# Shaping an antibody interface against SdhE

The target is the FAD assembly factor SdhE from Hyphomicrobiales, and the binder is an antibody Fv. The site joins a helical patch, carrying both negative and positive charge, to a proline-rich stretch of loop and short helix.

Target sequence: MNMRDCNVTTPADRDSTPADESRRRKLGFRCWHRGTREMDLLLGRFADANLAAMSDAEVAELERLVEAPDPELFGWIAGTRPVPANYDTPMLAAIRDFHRRHPVSGAI

Starting binder: VH: EVQLVESGGGLVQPGGSLRLSCAASGFSISSLAMHWVRKAPGKGLEWVARIYASSGGTRYADSVKGRFTISADTSKNTAYLQMNSLRAEDTAVYYCSRSRSIDSMAFEYWGQGTLVTVSS VL: DIQMTQSPSSLSASVGDRVTITCRASQDIYDELAWYQEKPGKAPKLLIYSATTLQSGVPSRFSGSRSGTDFTLTISSLQPEDFATYYCQQVEYYPLTFGQGTKVEIK

Backbone model:
């Protein structure tokens, strides 16, 4: 299996442990394995681009966000559903900004 | 111990400006949403604005959009409310508050409030 | 915007009475409802969050309940320090709107 984030996991300024690296690889895997092409691309591409550089607090927020039901999360990212206040956070804004800059081509 | 201390209230003429400060201690303002809430004389509580200091992400009540700006300085652990084009109906005690957690948005901590009076 | 309709706007009660205050949301807010107590000259104090969960340090005579979009704050046996104004607030969607308040006065 090709690890999506393995080639960028250890920047010189990142303070990490083996457990922390395992946590991030697990989160990256969860982002890529949502069960639909659209959600895989929305979360997986974002994780590939950003996860290695996230702080522990940002990792925790992404972990929390991906526990939300995918129809809800998709609607929040796409702007088709109102966002609950407890999910109206910097992490959701970052995902929305990422897809504004890097739209998923051919997605439905 | 979590504490929030507001300052900067006072008497100002309509059309004037004030800047309120909310000095936080016992936690980092980068970690949770900071809010402003006001209570006008003879009226109830009204949520005014929210900021996430980490991103600068803001939300405003419609009654203050375009006139008020919420901001934060993480190096001073302080949130601000810049109030421009003040109107008589902006007269209120202004509180800053912090949510309980990222999942629980109820306002667990409140400052003592600072009075803003907008009058000729 | 979600409107929070609080009733009654005021009530008179005696020490020892059971007091019930209701709040109705204009749309579904799930359990994202908080109750606050406000006394003159003091900041509001959180009593209940998540509709039914008692905040740390709040006396057990306070309780919250939910039925759909209808929420209730109950004080089982009113004490002298409970004469205050009470507010509900929805925290599900911005703007985080409050009810108009219920003033509880001594009879």
């Amino acid at each position: 299996m090709n690890m999506r984030d393995c080639n960028v996991t250890t920047p010189a300024d990142r303070d990490s442990t083996p457990a922390d690296e395992s946590r991030r690889r697990k989160l990256g895997f969860r982002c890529w394995h949502r069960g639909t092409r659209e959600m895989d691309l929305l979360l997986g591409r974002f994780a590939d681009a950003n996860l290695a550089a996230m702080s522990d607090a940002e990792v925790a927020e992404l972990e929390r966000l991906v526990e939300a039901p995918d129809p809800e999360l998709f609607g929040w990212i796409a702007g088709t559903r109102p966002v609950p206040a407890n999910y109206d956070t910097p992490m959701l804004a970052a995902i929305r900004d990422f897809h504004r800059r890097h739209p998923v081509s051919g997605a439905i | 111990e979590v504490q929030l201390v507001e300052s900067g209230g006072g008497l100002v003429q309509p059309g004037g400006s004030l800047r309120l400060s909310c000095a936080a201690s016992g936690f980092s303002i980068s970690s949770l949403a900071m809010h402003w809430v006001r209570k006008a004389p003879g009226k109830g509580l009204e949520w005014v604005a929210r900021i996430y200091a980490s991103s600068g992400g803001t939300r405003y009540a419609d009654s203050v959009k375009g006139r008020f700006t919420i901001s934060a300085d993480t190096s001073k652990n302080t949130a601000y409310l810049q109030m421009n084009s003040l109107r008589a109906e902006d007269t209120a005690v202004y509180y800053c508050s912090r949510s309980r957690s990222i999942d629980s948005m109820a306002f667990e901590y409140w400052g003592q409030g600072t009075l803003v009076t907008v009058s000729s | 915007d979600i409107q929070m309709t609080q009733s009654p706007s005021s009530l008179s009660a005696s020490v020892g009475d059971r007091v019930t205050i209701t709040c109705r949301a204009s749309q579904d807010i799930y359990d994202e409802l908080a109750w606050y107590q406000e006394k003159p000259g003091k900041a509001p104090k959180l009593l209940i969050y998540s509709a039914t969960t008692l905040q740390s340090g709040v006396p057990s005579r306070f309780s919250g309940s939910r039925s759909g979009t209808d929420f209730t704050l109950t004080i089982s046996s009113l004490q002298p320090e409970d004469f205050a104004t009470y507010y509900c607030q929805q925290v599900e969607y911005y703007p985080l709107t409050f009810g108009q308040g219920t003033k509880v006065e001594i009879k």

Numbering is sequential along each chain, rather than by an antibody convention. Every structure, gain and loss described here is a computational estimate, not a measurement.

At the start, heavy-chain CDR-H3 reaches the target's Glu61 and Arg64, while light-chain CDR-L3 lies along its Pro82 to Ala85. In CDR-H2, heavy-chain Arg50 and Arg59 form salt bridges with target Asp88, and Tyr52 and Ser55 cover target Pro90. Each mutant is built from the incumbent, the best design so far, and compared with it. Changes carry forward only where stated.

## Heavy-chain methionine 105 to phenylalanine

This change replaces a flexible side chain resting against target Ala85 and Asn86. The mutant's predicted affinity is far lower than the incumbent's, and no reliable binding arrangement emerges. A rigid ring may fit poorly where methionine can bend to follow the surface.

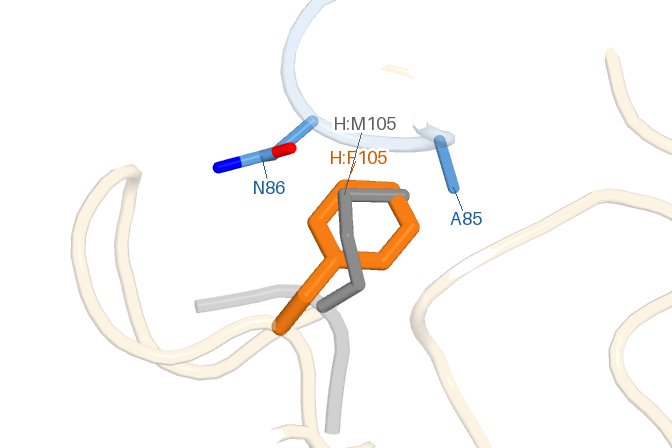
Heavy-chain methionine 105 (gray) to phenylalanine (orange), overlaid on the earlier pose beside target Ala85 and Asn86 (blue). The close-ups each come from a single predicted structure, whose polar contacts are dashed; some don't hold up in repeat predictions, and the text doesn't count them.

## Heavy-chain arginine 59 to tryptophan; light-chain glutamate 92 to valine and tyrosine 94 to glutamine

Heavy-chain Arg59 pairs with target Asp88. Light-chain Glu92 shares a backbone hydrogen bond with target Ala85, and Tyr94 lies against target Ala85 and Asp88. With all three replaced, the modelled complex appears far less stable, and its geometry is uncertain. Removing both a charge partner and an aromatic neighbor from Asp88 is a plausible cause.

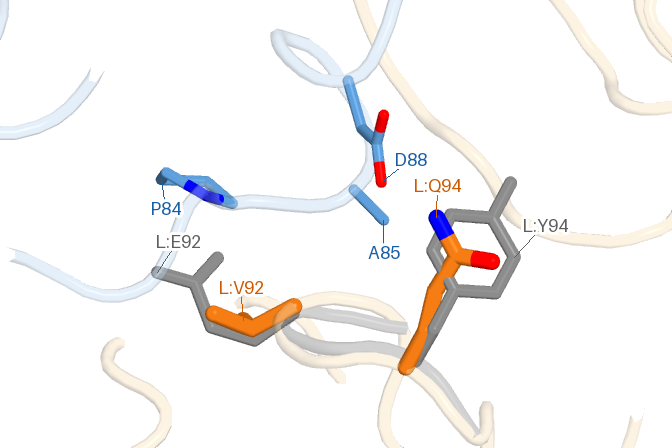
Light-chain glutamate 92 to valine and tyrosine 94 to glutamine, overlaid near target Pro84, Ala85 and Asp88.

## Heavy-chain serine 55 to leucine and isoleucine 102 to phenylalanine; light-chain tyrosine 94 to glycine

Heavy-chain Ser55 touches target Pro90, Ile102 meets target Glu61, Arg64 and Thr89, and light-chain Tyr94 covers target Ala85 and Asp88. Modelled together, these changes appear to impair binding severely, leaving no dependable pose. Glycine removes the whole ring, although either enlarged heavy-chain residue could also be responsible.

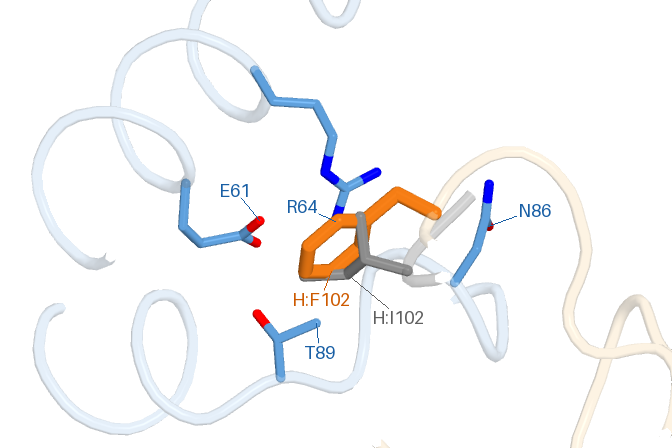
Heavy-chain isoleucine 102 to phenylalanine, overlaid near target Glu61, Arg64, Asn86 and Thr89.

## Light-chain tyrosine 93 to phenylalanine and tyrosine 94 to isoleucine

Light-chain Tyr93 lies along target Pro82, Val83 and Pro84, next to Tyr94 on target Ala85 and Asp88. Predicted binding trails the incumbent's by a wide margin, and the antibody cannot be placed with confidence. Both replacements are hydrophobic, so this surface seems to need more than nonpolar bulk.

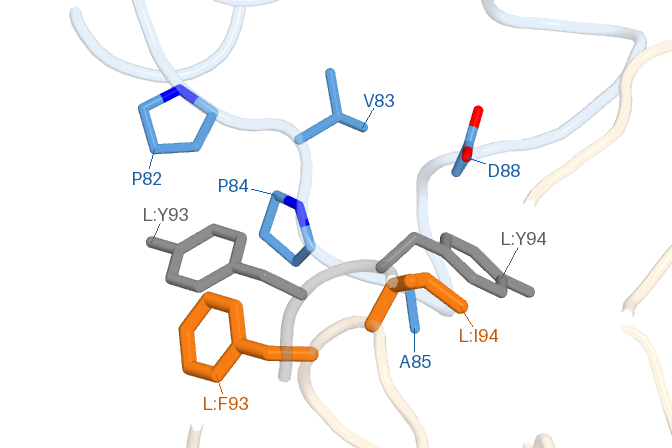
Light-chain tyrosine 93 to phenylalanine and tyrosine 94 to isoleucine, with target Pro82 to Ala85 and Asp88.

## Heavy-chain aspartate 103 to tyrosine; light-chain tyrosine 94 to methionine

Heavy-chain Asp103 forms a salt bridge with target Arg64, while light-chain Tyr94 contacts target Ala85 and Asp88. This mutant is predicted to be a much weaker binder, with no settled pose. It gives up an ion pair and an aromatic contact at separate parts of the site, and either loss might matter.

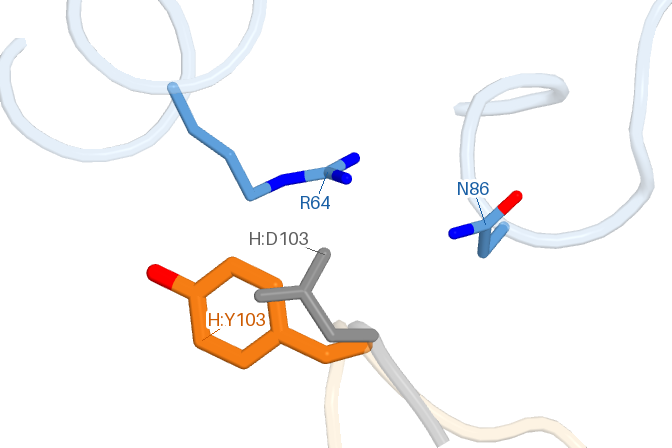
Heavy-chain aspartate 103 to tyrosine, overlaid near target Arg64 and Asn86.

## Heavy-chain isoleucine 102 to lysine and aspartate 103 to proline; light-chain tyrosine 30 to glutamate

Both heavy-chain residues touch target Arg64, with Ile102 also reaching target Glu61 and Thr89. Light-chain Tyr30 has no consistent contact. Computed binding after these changes is far worse than the incumbent's.

Heavy-chain Lys102 sits against target Arg64, Pro103 only grazes target Asn86, and light-chain Glu30 makes no lasting contact. Trading attraction to the arginine for repulsion probably contributes.

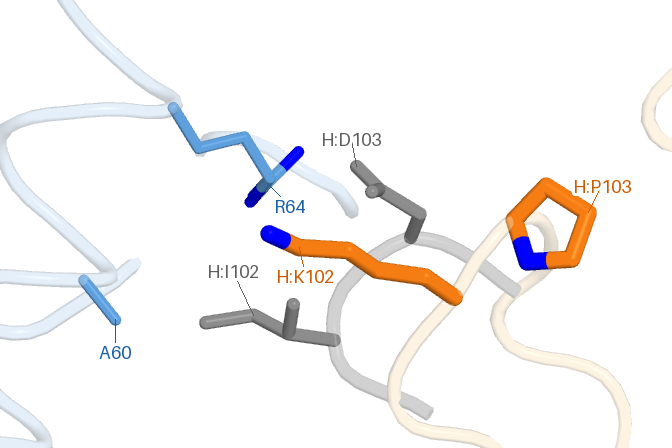
Heavy-chain isoleucine 102 to lysine and aspartate 103 to proline near target Ala60 and Arg64, with the earlier binder overlaid.

## Heavy-chain methionine 105 to tyrosine; light-chain glutamate 92 to leucine and tyrosine 94 to histidine

All three original residues meet target Ala85, light-chain Glu92 through its backbone. Heavy-chain Met105 also touches target Asn86, and light-chain Tyr94 touches target Asp88. Predicted affinity is far lower, and no convincing complex forms. Reshaping so much around one alanine may spoil a close fit.

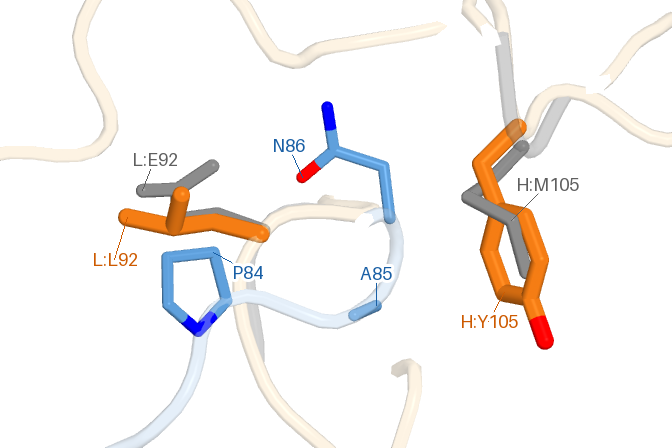
Light-chain glutamate 92 to leucine and heavy-chain methionine 105 to tyrosine, overlaid near target Pro84, Ala85 and Asn86.

## Heavy-chain aspartate 103 to phenylalanine

Here only the binder's salt-bridge partner for target Arg64 is replaced. The modelled complex appears much less stable than the incumbent's, and its pose is unresolved. With the surrounding residues unchanged, the ring apparently cannot compensate for the lost ion pair.

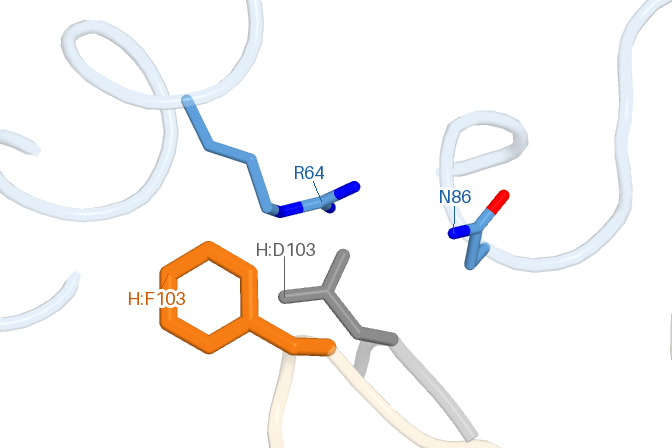
Heavy-chain aspartate 103 to phenylalanine, with target Arg64 and Asn86.

## Heavy-chain tyrosine 52 to phenylalanine

This change removes just the hydroxyl from a ring lying on target Thr89 and Pro90. In the model it appears to impair binding greatly, and no trustworthy pose remains. The contacts do not explain this, since the hydroxyl has no identified hydrogen bond to the target.

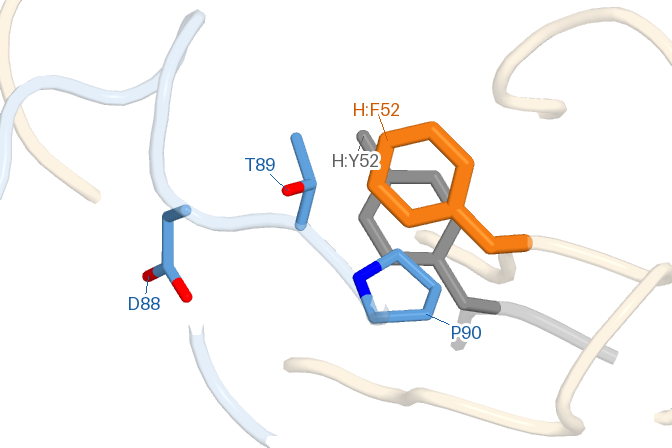
Heavy-chain tyrosine 52 to phenylalanine, with target Asp88, Thr89 and Pro90.

## Heavy-chain glycine 57 to tyrosine, isoleucine 102 to tyrosine and aspartate 103 to phenylalanine

Heavy-chain Gly57 makes no regular contact, Ile102 touches target Glu61, Arg64 and Thr89, and Asp103 pairs with target Arg64. Predicted binding surpasses the incumbent's, and all three changes carry forward.

Heavy-chain Tyr57 hydrogen-bonds to target Asp88 and covers it along with Thr89, Pro90 and Ala93. Heavy-chain Tyr102 hydrogen-bonds to target Glu61 and lies against it, Thr89 and Pro90. Heavy-chain Phe103 meets target Glu61, Arg64 and Thr89, while heavy-chain Met105 loses touch with target Asn86.

The phenylalanine that fares badly alone is thus accommodated in company. The two tyrosines plausibly offset the missing salt bridge by combining broad rings with hydrogen bonds to acidic residues, but their shares cannot be separated.

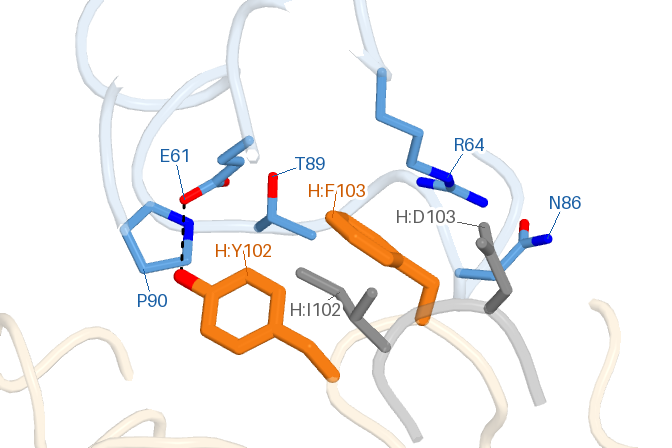
Heavy-chain isoleucine 102 to tyrosine and aspartate 103 to phenylalanine, with target Glu61, Arg64, Asn86, Thr89 and Pro90.

## Heavy-chain methionine 105 to phenylalanine, in the new background

Heavy-chain Met105 now rests only on target Ala85. With phenylalanine there, the antibody is predicted to be a far weaker binder. The ring reaches both target Ala85 and Asn86, so added contact is no guarantee of improvement. Shape or flexibility seems to matter more here.

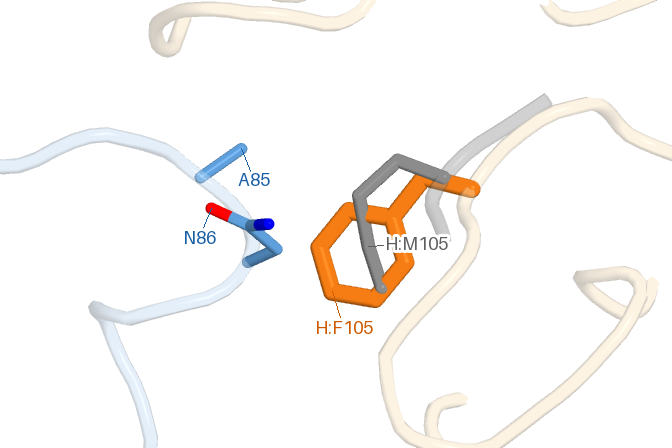
Heavy-chain methionine 105 to phenylalanine, with target Ala85 and Asn86.

## Heavy-chain arginine 100 to proline

This CDR-H3 arginine has no persistent contact with the target. Computed binding after the change is worse than the incumbent's.

The proline makes no steady contact either, but the pose shifts. Heavy-chain Tyr102 and Phe103 both leave target Glu61. Tyr102 instead touches target Arg64 and gains a backbone hydrogen bond with target Asn86, which heavy-chain Met105 also regains. Proline restricts the backbone and may act by reshaping the loop.

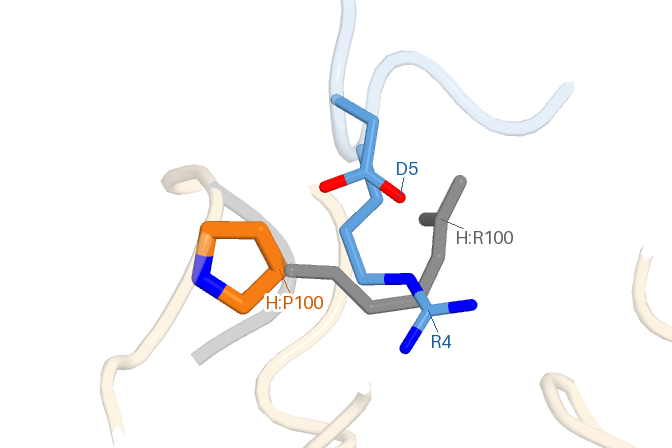
Heavy-chain arginine 100 to proline, with target Arg4 and Asp5 and the earlier binder overlaid.

## Heavy-chain tyrosine 102 to alanine; light-chain glutamate 92 to lysine

Heavy-chain Tyr102 hydrogen-bonds to target Glu61 and touches target Thr89 and Pro90. Light-chain Glu92 holds target Ala85 through its backbone. The mutant's predicted affinity is higher, and it becomes the incumbent.

Heavy-chain Ala102 merely brushes target Arg64 and Asn86. Heavy-chain Phe103 leaves target Glu61 and Thr89 but gains a backbone hydrogen bond with target Asn86, and heavy-chain Met105 again touches that asparagine. Light-chain Lys92 keeps its backbone bond and adds packing against target Pro84. The smaller residue may let CDR-H3 settle toward Asn86, though the lysine could equally account for the gain.

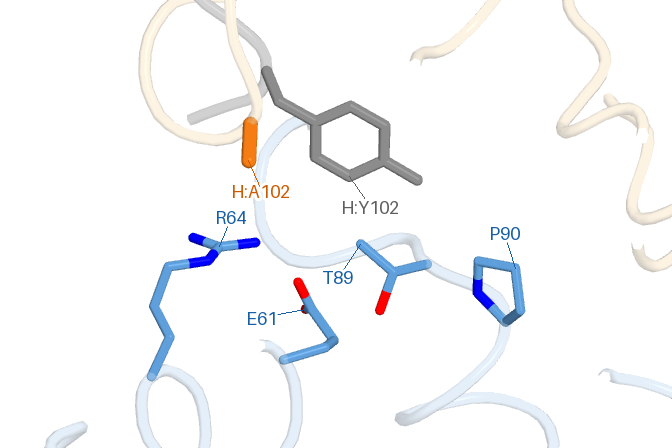
Heavy-chain tyrosine 102 to alanine, with target Glu61, Arg64, Thr89 and Pro90.

## Heavy-chain phenylalanine 103 to glutamine

Heavy-chain Phe103 leans on target Arg64 and has a backbone hydrogen bond with target Asn86. Carrying glutamine, the modelled complex appears more stable, and the change is kept.

Heavy-chain Gln103 retains the Asn86 bond and adds a hydrogen bond to Arg64. An amide can accept a hydrogen bond from arginine, which a phenyl ring does poorly, and this likely explains the improvement from a single change.

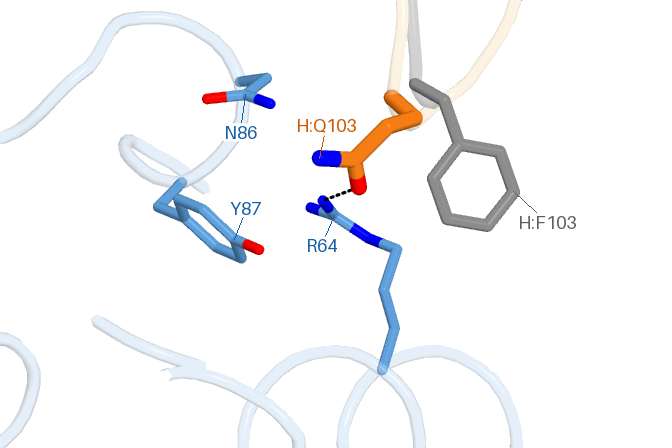
Heavy-chain phenylalanine 103 to glutamine, with target Arg64, Asn86 and Tyr87.

## Heavy-chain tyrosine 57 to tryptophan and alanine 102 to histidine; light-chain tyrosine 93 to leucine

Heavy-chain Tyr57 hydrogen-bonds to target Asp88 and covers Thr89, Pro90 and Ala93. Heavy-chain Ala102 now rests on target Arg64, and light-chain Tyr93 spans target Pro82 to Pro84. Modelled together, the changes appear to weaken binding sharply.

Heavy-chain Trp57 keeps only target Pro90 and Ala93, and light-chain Leu93 only target Pro82. Heavy-chain His102 and Gln103 both press against target Arg64, but this apparently cannot replace the lost hydrogen bond and coverage.

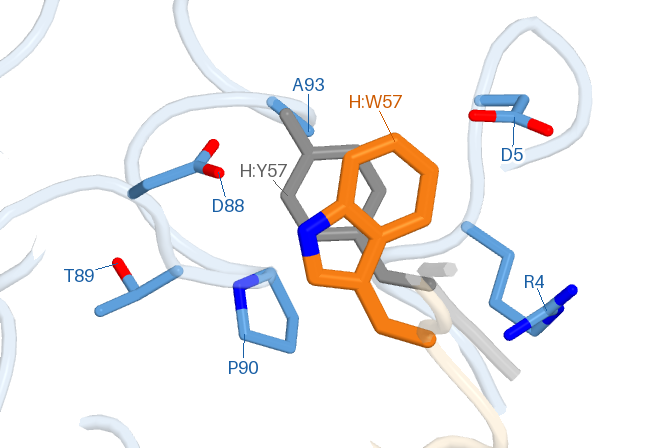
Heavy-chain tyrosine 57 to tryptophan, with target Asp88, Thr89, Pro90 and Ala93.

## Heavy-chain serine 54 to aspartate and alanine 102 to proline; light-chain tyrosine 93 to arginine

Heavy-chain Ser54 skims target Pro90, Ala102 contacts target Arg64, and light-chain Tyr93 covers target Pro82 to Pro84. Predicted binding trails the incumbent's.

Heavy-chain Asp54 has no stable contact. Heavy-chain Pro102 still meets target Arg64, but Gln103 loses both hydrogen bonds. Light-chain Arg93 reaches only target Pro82, and Lys92 leaves target Pro84. Losses on both chains probably contribute.

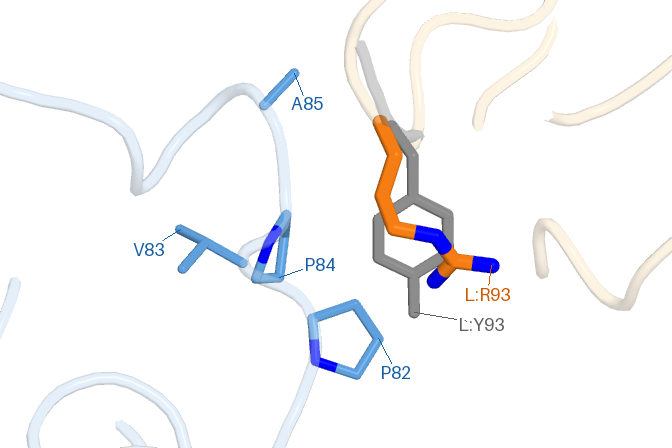
Light-chain tyrosine 93 to arginine, with target Pro82, Val83, Pro84 and Ala85.

## Light-chain tyrosine 94 to arginine

This tyrosine lies against target Ala85 and Asp88. The mutant is predicted to be a weaker binder than the incumbent.

The arginine forms a salt bridge with Asp88 but loses the ring's packing. Since heavy-chain Arg50 and Arg59 already pair with that aspartate, another positive charge may offer less than the tyrosine does.

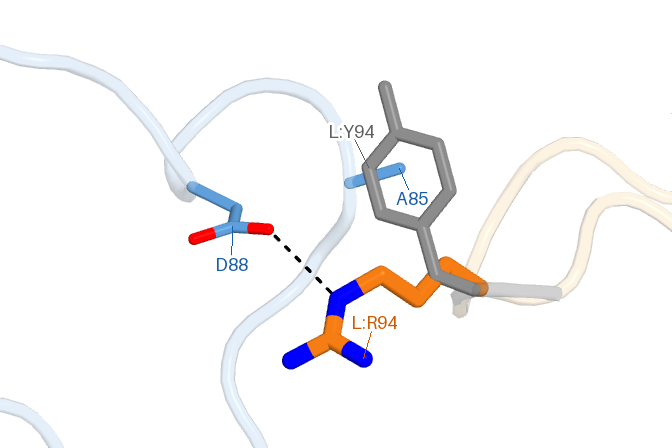
Light-chain tyrosine 94 to arginine, with target Ala85 and Asp88.

## Heavy-chain serine 30 to isoleucine, tyrosine 52 to threonine and serine 54 to isoleucine

Heavy-chain Ser30 has no lasting contact, Tyr52 rests on target Thr89 and Pro90, and Ser54 just reaches that proline. Computed binding is far worse than the incumbent's, with no credible pose. Losing Tyr52 is a likely cause, given that even phenylalanine serves poorly there, but the isoleucines may contribute.

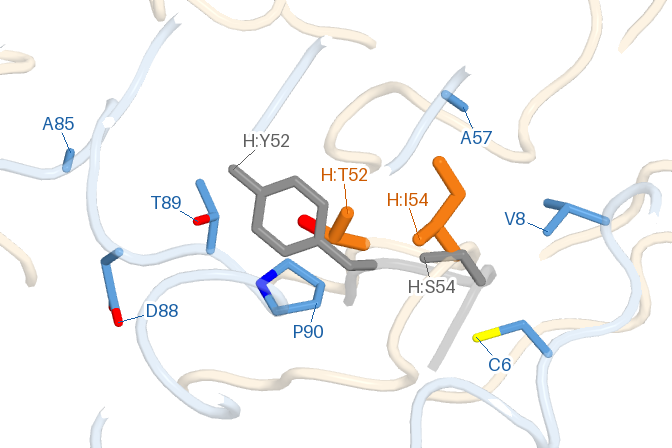
Heavy-chain tyrosine 52 to threonine and serine 54 to isoleucine, overlaid near target Asp88, Thr89 and Pro90.

## The final design

The best design carries heavy-chain glycine 57 to tyrosine, isoleucine 102 to alanine and aspartate 103 to glutamine, with light-chain glutamate 92 to lysine. Its predicted binding is far better than the starting antibody's, and its interface is modelled with confidence.

Final binder: VH: EVQLVESGGGLVQPGGSLRLSCAASGFSISSLAMHWVRKAPGKGLEWVARIYASSGYTRYADSVKGRFTISADTSKNTAYLQMNSLRAEDTAVYYCSRSRSAQSMAFEYWGQGTLVTVSS VL: DIQMTQSPSSLSASVGDRVTITCRASQDIYDELAWYQEKPGKAPKLLIYSATTLQSGVPSRFSGSRSGTDFTLTISSLQPEDFATYYCQQVKYYPLTFGQGTKVEIK

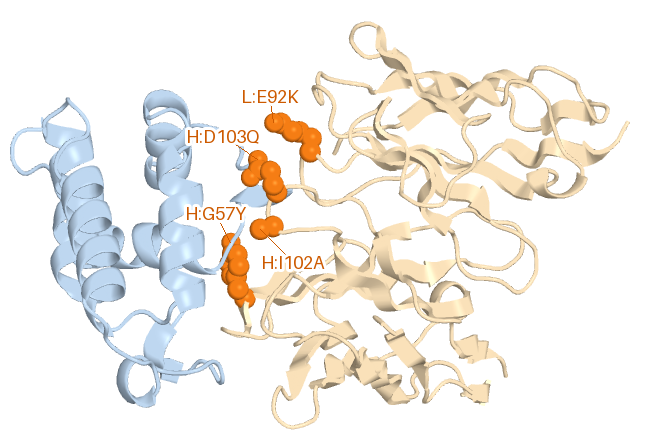
The whole final complex, with the target pale blue, the binder pale orange and side chains that differ from the start as orange spheres.

## What SdhE asks of a binder

The predictions favor an interface centered on target Asp88, with heavy-chain Arg50 and Arg59 supplying salt bridges and Tyr57 a hydrogen bond. Tyrosines cover the neighboring surface: heavy-chain Tyr52 and Tyr57 over target Thr89 and Pro90, light-chain Tyr93 along target Pro82 to Pro84, and light-chain Tyr94 against target Ala85 and Asp88. Single changes support keeping tyrosine at heavy-chain 52 and light-chain 94, while evidence for the other two comes from combinations.

Near target Arg64 and Asn86, the predictions favor a hydrogen-bond acceptor such as glutamine at heavy-chain 103 and flexible methionine at 105. A small residue at heavy-chain 102 and lysine at light-chain 92 are favored as a pair, and contact with target Glu61 appears dispensable.

The models argue against a ring at heavy-chain 105, proline at heavy-chain 100 and trading light-chain Tyr94 for another charge beside Asp88. Less directly, they also discourage proline at heavy-chain 102 or 103 and a positive charge facing target Arg64.